Client: My target is histidyl-tRNA synthetase from Flavobacterium, possibly just one domain of it.

Target sequence: MKYLRLSRPQFEELADEFAKFLAVQSIDKQQWDEIKANNSAEVERQLDNFSDFIWDGVLSNTAFLEHFTKSIVFLFKCAEENIQAIVIKCADPNLDLTTVEGVNAISDSLFTDLFEIQSGAKNYTPDRNTAIFEIIKQGAFISDGEMFSQIDAVIRG

Starting minibinder: MFSPAVERLMRELSGGDDPEDRIERRRVVRAMLGVDPDDEEVERYLLDLLQGDDGDDSVTWRRVK

Predicted complex (target, then binder):
Amino acid sequence: MKYLRLSRPQFEELADEFAKFLAVQSIDKQQWDEIKANNSAEVERQLDNFSDFIWDGVLSNTAFLEHFTKSIVFLFKCAEENIQAIVIKCADPNLDLTTVEGVNAISDSLFTDLFEIQSGAKNYTPDRNTAIFEIIKQGAFISDGEMFSQIDAVIRG
Amino acid sequence: MFSPAVERLMRELSGGDDPEDRIERRRVVRAMLGVDPDDEEVERYLLDLLQGDDGDDSVTWRRVK
Repeated sequence: MKYLRLSRPQFEELADEFAKFLAVQSIDKQQWDEIKANNSAEVERQLDNFSDFIWDGVLSNTAFLEHFTKSIVFLFKCAEENIQAIVIKCADPNLDLTTVEGVNAISDSLFTDLFEIQSGAKNYTPDRNTAIFEIIKQGAFISDGEMFSQIDAVIRG
Repeated sequence: MFSPAVERLMRELSGGDDPEDRIERRRVVRAMLGVDPDDEEVERYLLDLLQGDDGDDSVTWRRVK
């Protein structure tokens, strides 16, 4: 298994999609019912394979990520060939970037001595989708990239 | 464009429309994935990922401001 098994509630909501996944393999409902009754190892394999298939779709379509910690904001652009990052570090130990006040301070004061900004790029390791998945596991969320793009434009400017 | 399953999972992982959602989305993603690393651990991991250079010329960092 490459990523993470979807939860039971997620599978239940996706029952029609899972049925289509099986149908592409020429497995109809009767055959699936027989597999469930007689081959629990194959059931687990199919659930894992479906979960990886859905995650691959998500990861292949992930363009930007953001992650906020108390003292650092990470902005990622997941380009085809590499991942680009903008790292924003807060110099004030009393300002918590995981609060509304902290997030607003970034918007108001980014290009002051309150924040240090670094940027760079890195090759995906071991591959694009695995690298993106590992970042999401830290609690990064998918974004529209507006924050990355606005800051990148000023930096390159 | 996406399958319904992909679209649903992407929507659950997506956010950042405003300051409140950025804060909440981090919590939501961690809960969905069953992880709860502390901020120091996250900072170390991500900084090492971005600064860890295995002799790769494509890994570059520069101070901007």

What is the site like?

Consultant: It spans helices, strands and loops, mixing hydrophobic side chains with polar groups. The binder covers it with three helices and a short strand. Every structure and binding verdict here is computed rather than measured. Each mutant is compared with the baseline, the best design so far.

Client: Does binding get better or worse with p.Ala5His plus p.Leu47Ser?

Consultant: Far worse, the predictions say. In the first helix, His5 keeps alanine's contacts with target Leu14, Glu17 and Ile54. In the third, Ser47 nearly loses target Phe74. Giving up that hydrophobic packing is a plausible cause, though neither mutation is isolated.

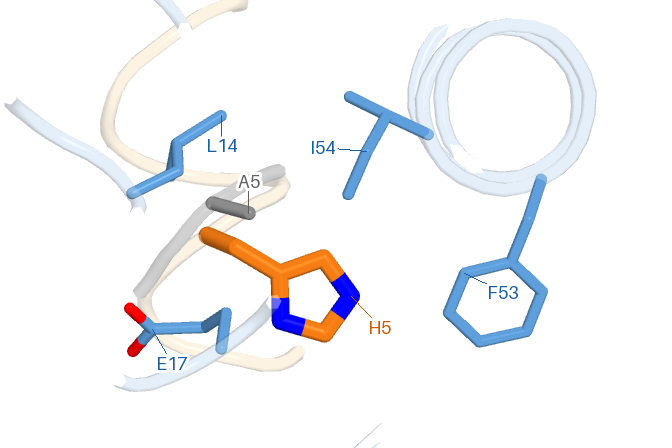
Binder p.Ala5His beside target Leu14, Glu17 and Ile54, with the old side chain gray, the new one orange and target residues blue. Only one of the repeated predictions is pictured each time, with dashes for its possible hydrogen bonds; the description keeps to bonds found in a majority of the models.

Client: Explain what p.Phe2Ala does to binding.

Consultant: It leaves predicted binding about unchanged. The ring in the opening loop rests against target Asn61, which alanine hardly reaches, so that contact seems dispensable.

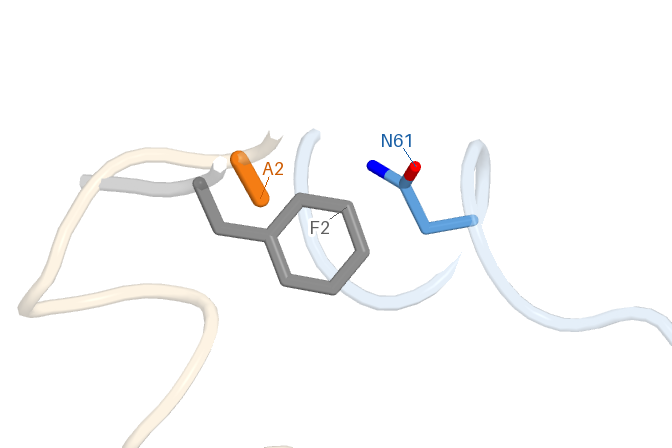
Binder p.Phe2Ala beside target Asn61.

Client: Is p.Leu46Met with p.Gln51Met predicted to strengthen or weaken binding?

Consultant: Neither. In the third helix, flexible Met46 keeps target Phe74 and Ile135, exchanging His67 for Phe76 and Gln138. Met51 reaches target Val87 and Gln118, where glutamine has no stable partner, but there is no net benefit.

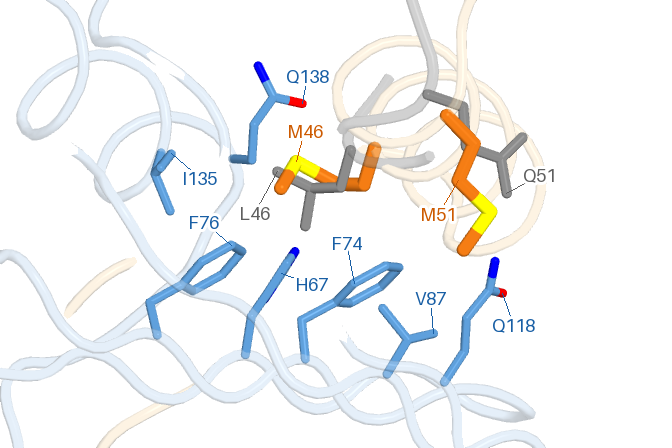
Binder p.Leu46Met and p.Gln51Met near target Phe74, Val87, Gln118 and Ile135.

Client: Is binding impaired by p.Met10Gln with p.Leu33Ile?

Consultant: No, it's predicted to be preserved. Gln10, in the first helix, keeps target Val58 but loses Asn61. Ile33, in the second, meets target Leu4, Trp55, Ile136 and Lys137 just as its isomer leucine does.

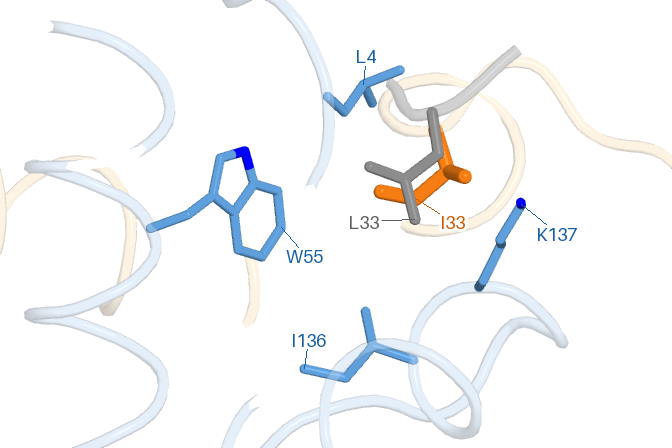
Binder p.Leu33Ile among target Leu4, Trp55, Ile136 and Lys137.

Client: Can you tell me whether binding gets worse or better with p.Asp56Tyr?

Consultant: Neither, going by the prediction. This loop position loses its hydrogen bond to target Asn123, which tyrosine only grazes. A new backbone bond from binder Leu49 to target Lys122 may compensate.

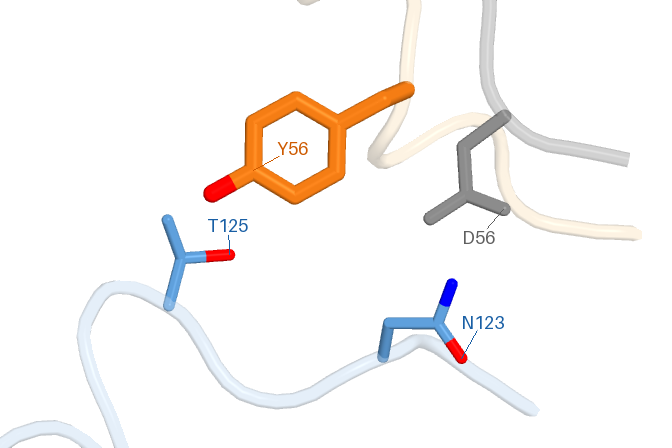
Binder p.Asp56Tyr near target Asn123 and Thr125.

Client: What do p.Ser3Tyr and p.Arg22Asp do together?

Consultant: They severely impair predicted binding. Ser3 brushes target Glu17, while Tyr3 finds no lasting partner. In the second helix, Asp22 keeps target Phe141 but loses arginine's packing on Phe68 and salt bridge to Glu66. Putting an acid near that glutamate is my suspect, though the pair isn't separated.

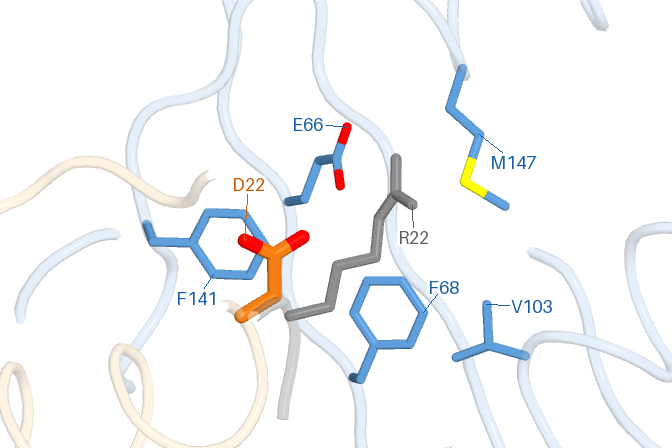
Binder p.Arg22Asp near target Glu66, Phe68 and Phe141.

Client: Should p.Arg8Lys strengthen or weaken binding?

Consultant: Neither; predicted binding stays about the same. Both residues offer a long, positive side chain from the first helix, and both form a salt bridge with target Glu13.

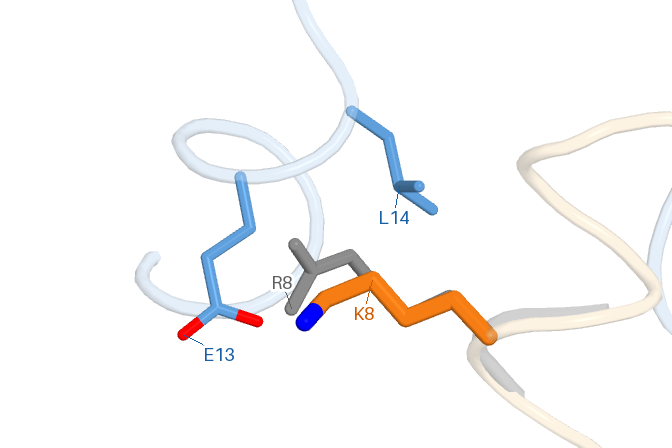
Binder p.Arg8Lys beside target Glu13 and Leu14.

Client: Does p.Pro4Val impair binding?

Consultant: No, it's expected to hold. Valine, at the start of the first helix, largely gives up proline's contact with target Glu17. Binder Phe2 shifts from target Asn61 to Lys20, Phe21 and Phe53, suggesting an adaptable end.

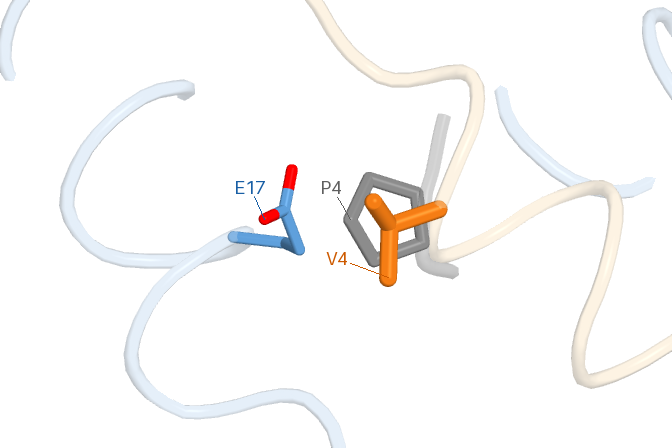
Binder p.Pro4Val beside target Glu17.

Client: Is binding better or worse with p.Leu49Tyr?

Consultant: Better, as modelled, and this becomes the baseline. Leucine, in the third helix, touches target Ile135. Tyrosine instead lies against target Thr125 and Ala131 and hydrogen-bonds to the Thr125 backbone. Its longer, aromatic side chain probably fills this spot more fully.

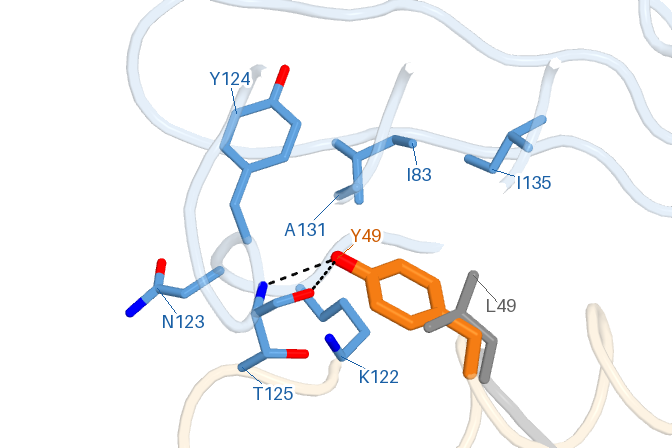
Binder p.Leu49Tyr near target Thr125, Ala131 and Ile135.

Client: Explain the effect of p.Asp21Thr with p.Arg30Leu.

Consultant: They impair modelled binding. Loop position 21 has no regular target partner either way. In the second helix, Leu30 keeps target Gly139, but its side chain cannot make arginine's hydrogen bond to the Gln138 backbone. That may contribute, although an effect of Thr21 on the binder's shape remains possible.

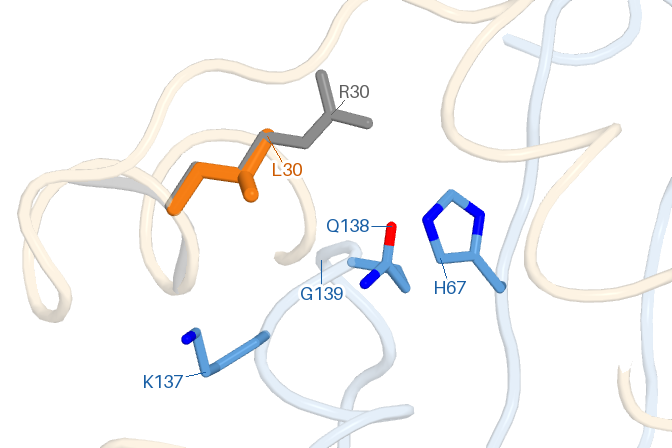
Binder p.Arg30Leu beside target Gln138 and Gly139.

Client: Is p.Arg22Lys with p.Tyr49Phe predicted to strengthen or weaken binding?

Consultant: Neither. Lys22 preserves the salt bridge to target Glu66 and the packing on Phe68 and Phe141. Phe49 loses target Thr125 but keeps Ala131, adds Ile83 and Ile135, and bonds through its backbone to Lys122. I infer that the ring matters more than the hydroxyl.

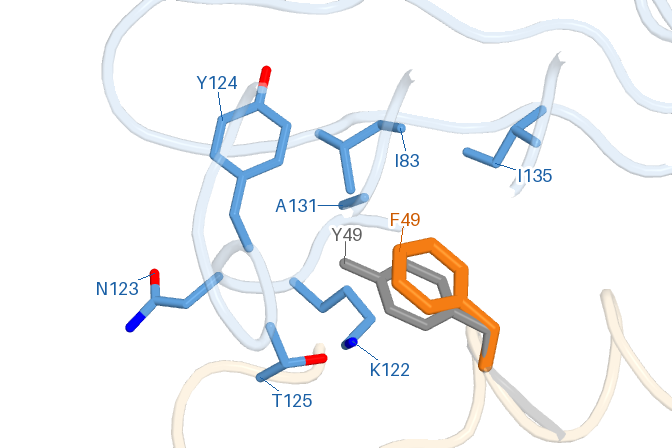
Binder p.Tyr49Phe near target Ile83, Thr125, Ala131 and Ile135.

Client: Is binding impaired by p.Tyr45Thr with p.Leu46Trp?

Consultant: Yes, according to the prediction. In the third helix, short Thr45 loses tyrosine's contacts with target Glu134 and Gln138. Trp46 keeps target Phe74, Ile135 and Gln138 but loses His67 and Phe76. Either lost reach at 45 or awkward bulk at 46 could be responsible.

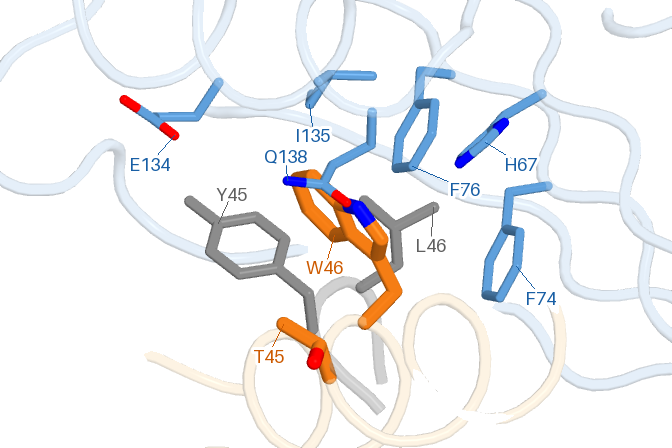
Binder p.Leu46Trp and p.Tyr45Thr near target Phe74, Glu134, Ile135 and Gln138.

Client: Does binding get better or worse with p.Ser3Asn?

Consultant: Neither is expected. Serine skims target Glu17, and asparagine adds only glancing contact with Phe53 and Ile54, so this loop position remains peripheral.

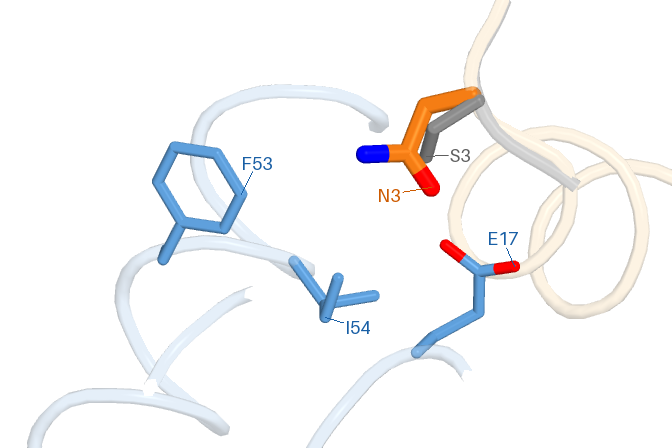
Binder p.Ser3Asn near target Glu17, Phe53 and Ile54.

Client: Explain what p.Ile23Ala with p.Val42Ser does.

Consultant: The pair enhances predicted binding and joins Tyr49 in the baseline. In the second helix, Ala23 gives up most of isoleucine's contact with target Thr98, Thr99 and Val100. In the third, Ser42 loses valine's packing on target Thr69 and Gln138 but adds a hydrogen bond to neighbouring His67. That bond, or easier seating with smaller side chains, could explain the gain; neither mutation earns credit alone.

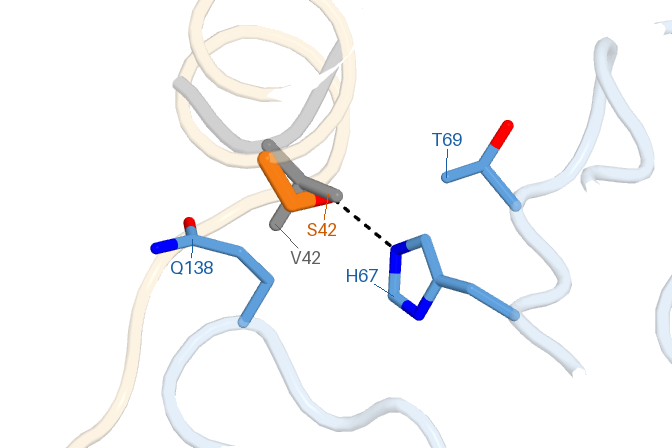
Binder p.Val42Ser near target His67, Thr69 and Gln138.

Client: Should p.Asp39Glu strengthen or weaken binding?

Consultant: It's predicted to weaken it greatly. Early in the third helix, both acids touch target Thr69 and hydrogen-bond to the Lys70 backbone, and glutamate also packs against Lys70. Those contacts don't explain the drop. The extra length may shift the binder, whose Met10, Arg22 and Arg25 lose contacts elsewhere.

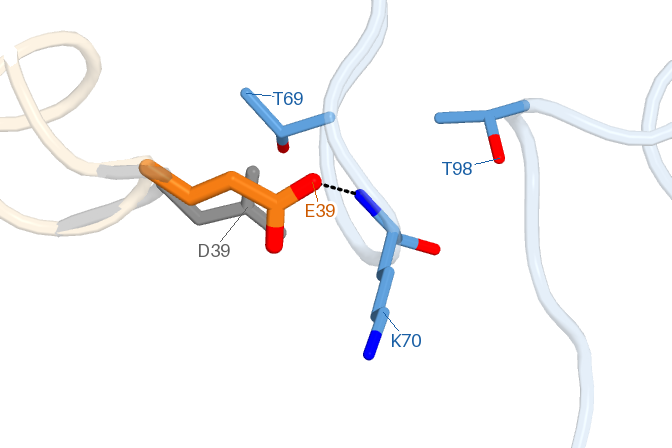
Binder p.Asp39Glu beside target Thr69 and Lys70.

Client: Is binding impaired by p.Asp39Glu together with p.Glu43Asp?

Consultant: Yes, heavily, in the models. Glu39 makes the same contacts as before. One turn along, the shorter Asp43 keeps target Thr69 and Ile72 but loses the hydrogen bond to Ser71. It offers no rescue, and since Glu39 alone is so costly, its own effect is unclear.

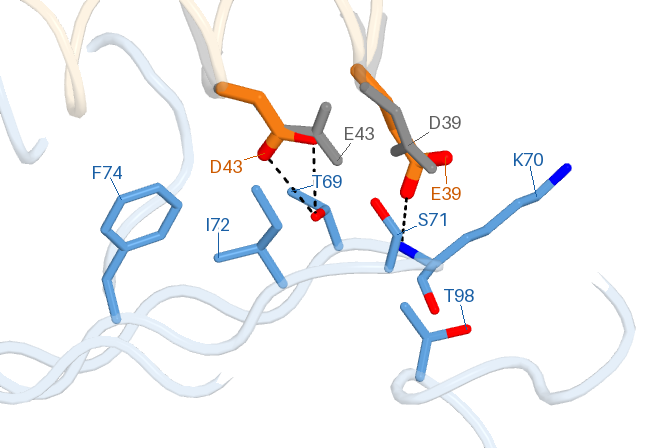
Binder p.Glu43Asp and p.Asp39Glu near target Thr69, Lys70, Ser71 and Ile72.

Client: Is binding better or worse with p.Arg8Lys plus p.Met32Gln?

Consultant: Worse, the models suggest. Lys8 keeps the salt bridge to target Glu13. In the second helix, Met32 grazes target Leu4 and Gln10, whereas Gln32 grazes Ser7 and Gln10. Lys8 is tolerated on the earlier baseline, so suspicion falls on Gln32, though such faint contacts explain little.

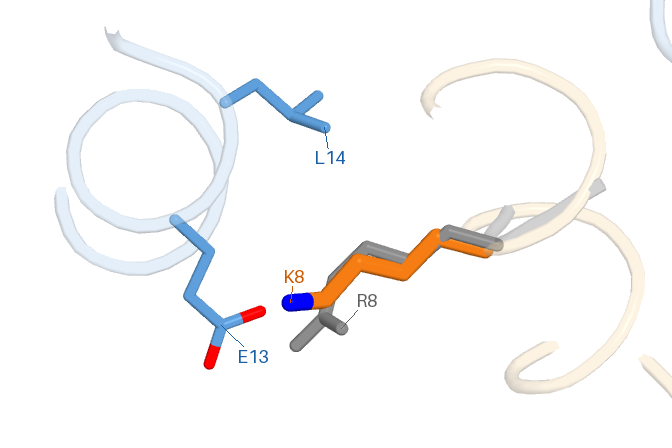
Binder p.Arg8Lys beside target Glu13 and Leu14.

Client: What do p.Ser14Ala and p.Lys65Ala do to binding?

Consultant: They leave it much the same, as computed. Position 14, ending the first helix, only brushes target Phe141 and Ile142 either way. In the strand, Ala65 keeps target Phe111 and trades lysine's packing and hydrogen bond at Thr112 for packing and backbone pairing with Ile117, perhaps an even exchange.

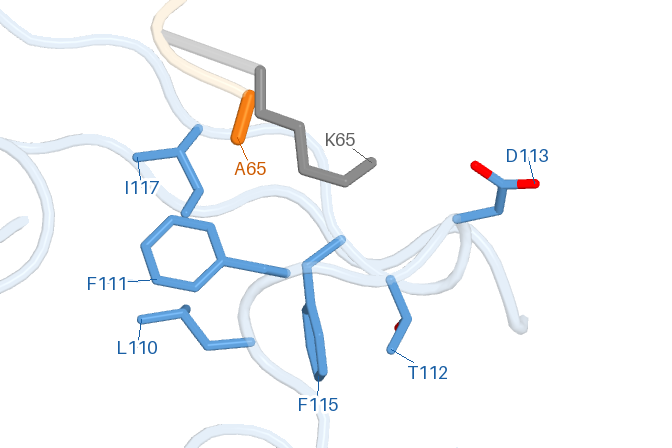
Binder p.Lys65Ala near target Phe111, Thr112 and Ile117.

Client: Is p.Ser14Ala alone predicted to strengthen or weaken binding?

Consultant: Neither. Its contact with target Phe141 and Ile142 stays marginal, so serine's hydroxyl seems unnecessary. That also suggests Ala65 is tolerated in its own right.

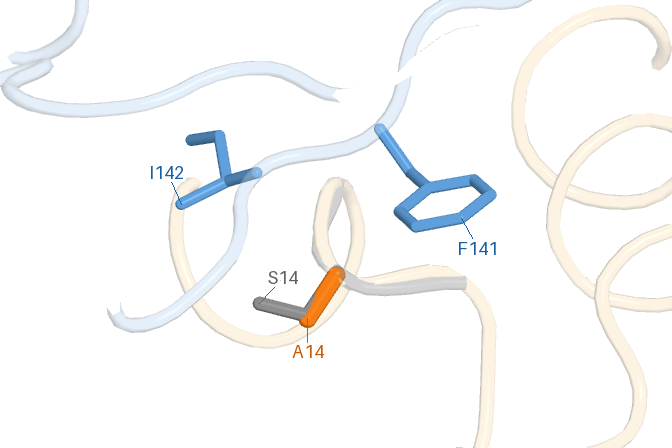
Binder p.Ser14Ala beside target Phe141 and Ile142.

Client: Which design is best overall?

Consultant: The one carrying p.Ile23Ala, p.Val42Ser and p.Leu49Tyr. It's predicted to bind far better than the starting design, with a confidently modelled interface.

Final sequence: MFSPAVERLMRELSGGDDPEDRAERRRVVRAMLGVDPDDEESERYLLDYLQGDDGDDSVTWRRVK

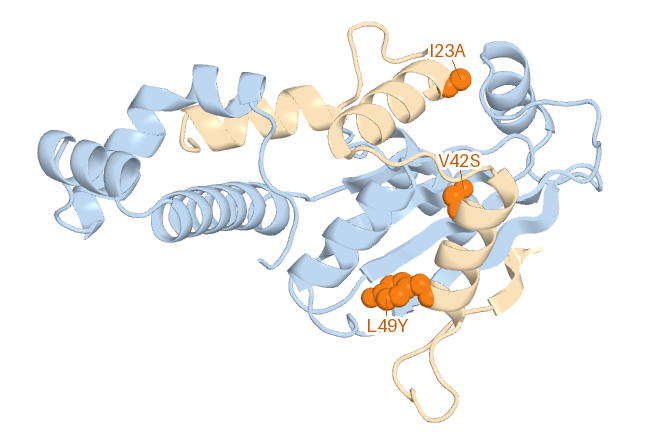
The final complex, with the target pale blue, the binder pale orange and side chains that differ from the start as orange spheres.

Client: So what does this target want from a binder?

Consultant: The predictions favor an aromatic ring at binder position 49, against target Ala131, and small Ala23 and Ser42 together, the serine bonding to target His67. They favor aspartate at 39 and glutamate at 43, facing the target's Thr69 to Ser71 loop. Binder Leu46, Leu47 and Leu50 cover target Phe74, and methionine also appears acceptable at 46.

Positive side chains suit binder positions 8 and 22, although the final Arg22 packs on target Phe68, Val103 and Phe141 without the Glu66 salt bridge. Binder Leu9, Leu13, Trp61 and the strand pairing with target Ile117 and Ser119 also carry the modelled interface, but are untested. Binder positions 2, 4, 14, 56 and 65 look forgiving.

The clearest thing to avoid is glutamate at 39. With less certainty, because each comes paired with another mutation, the predictions also disfavor an acid at 22, serine at 47, leucine at 30, glutamine at 32, and threonine at 45 with tryptophan at 46.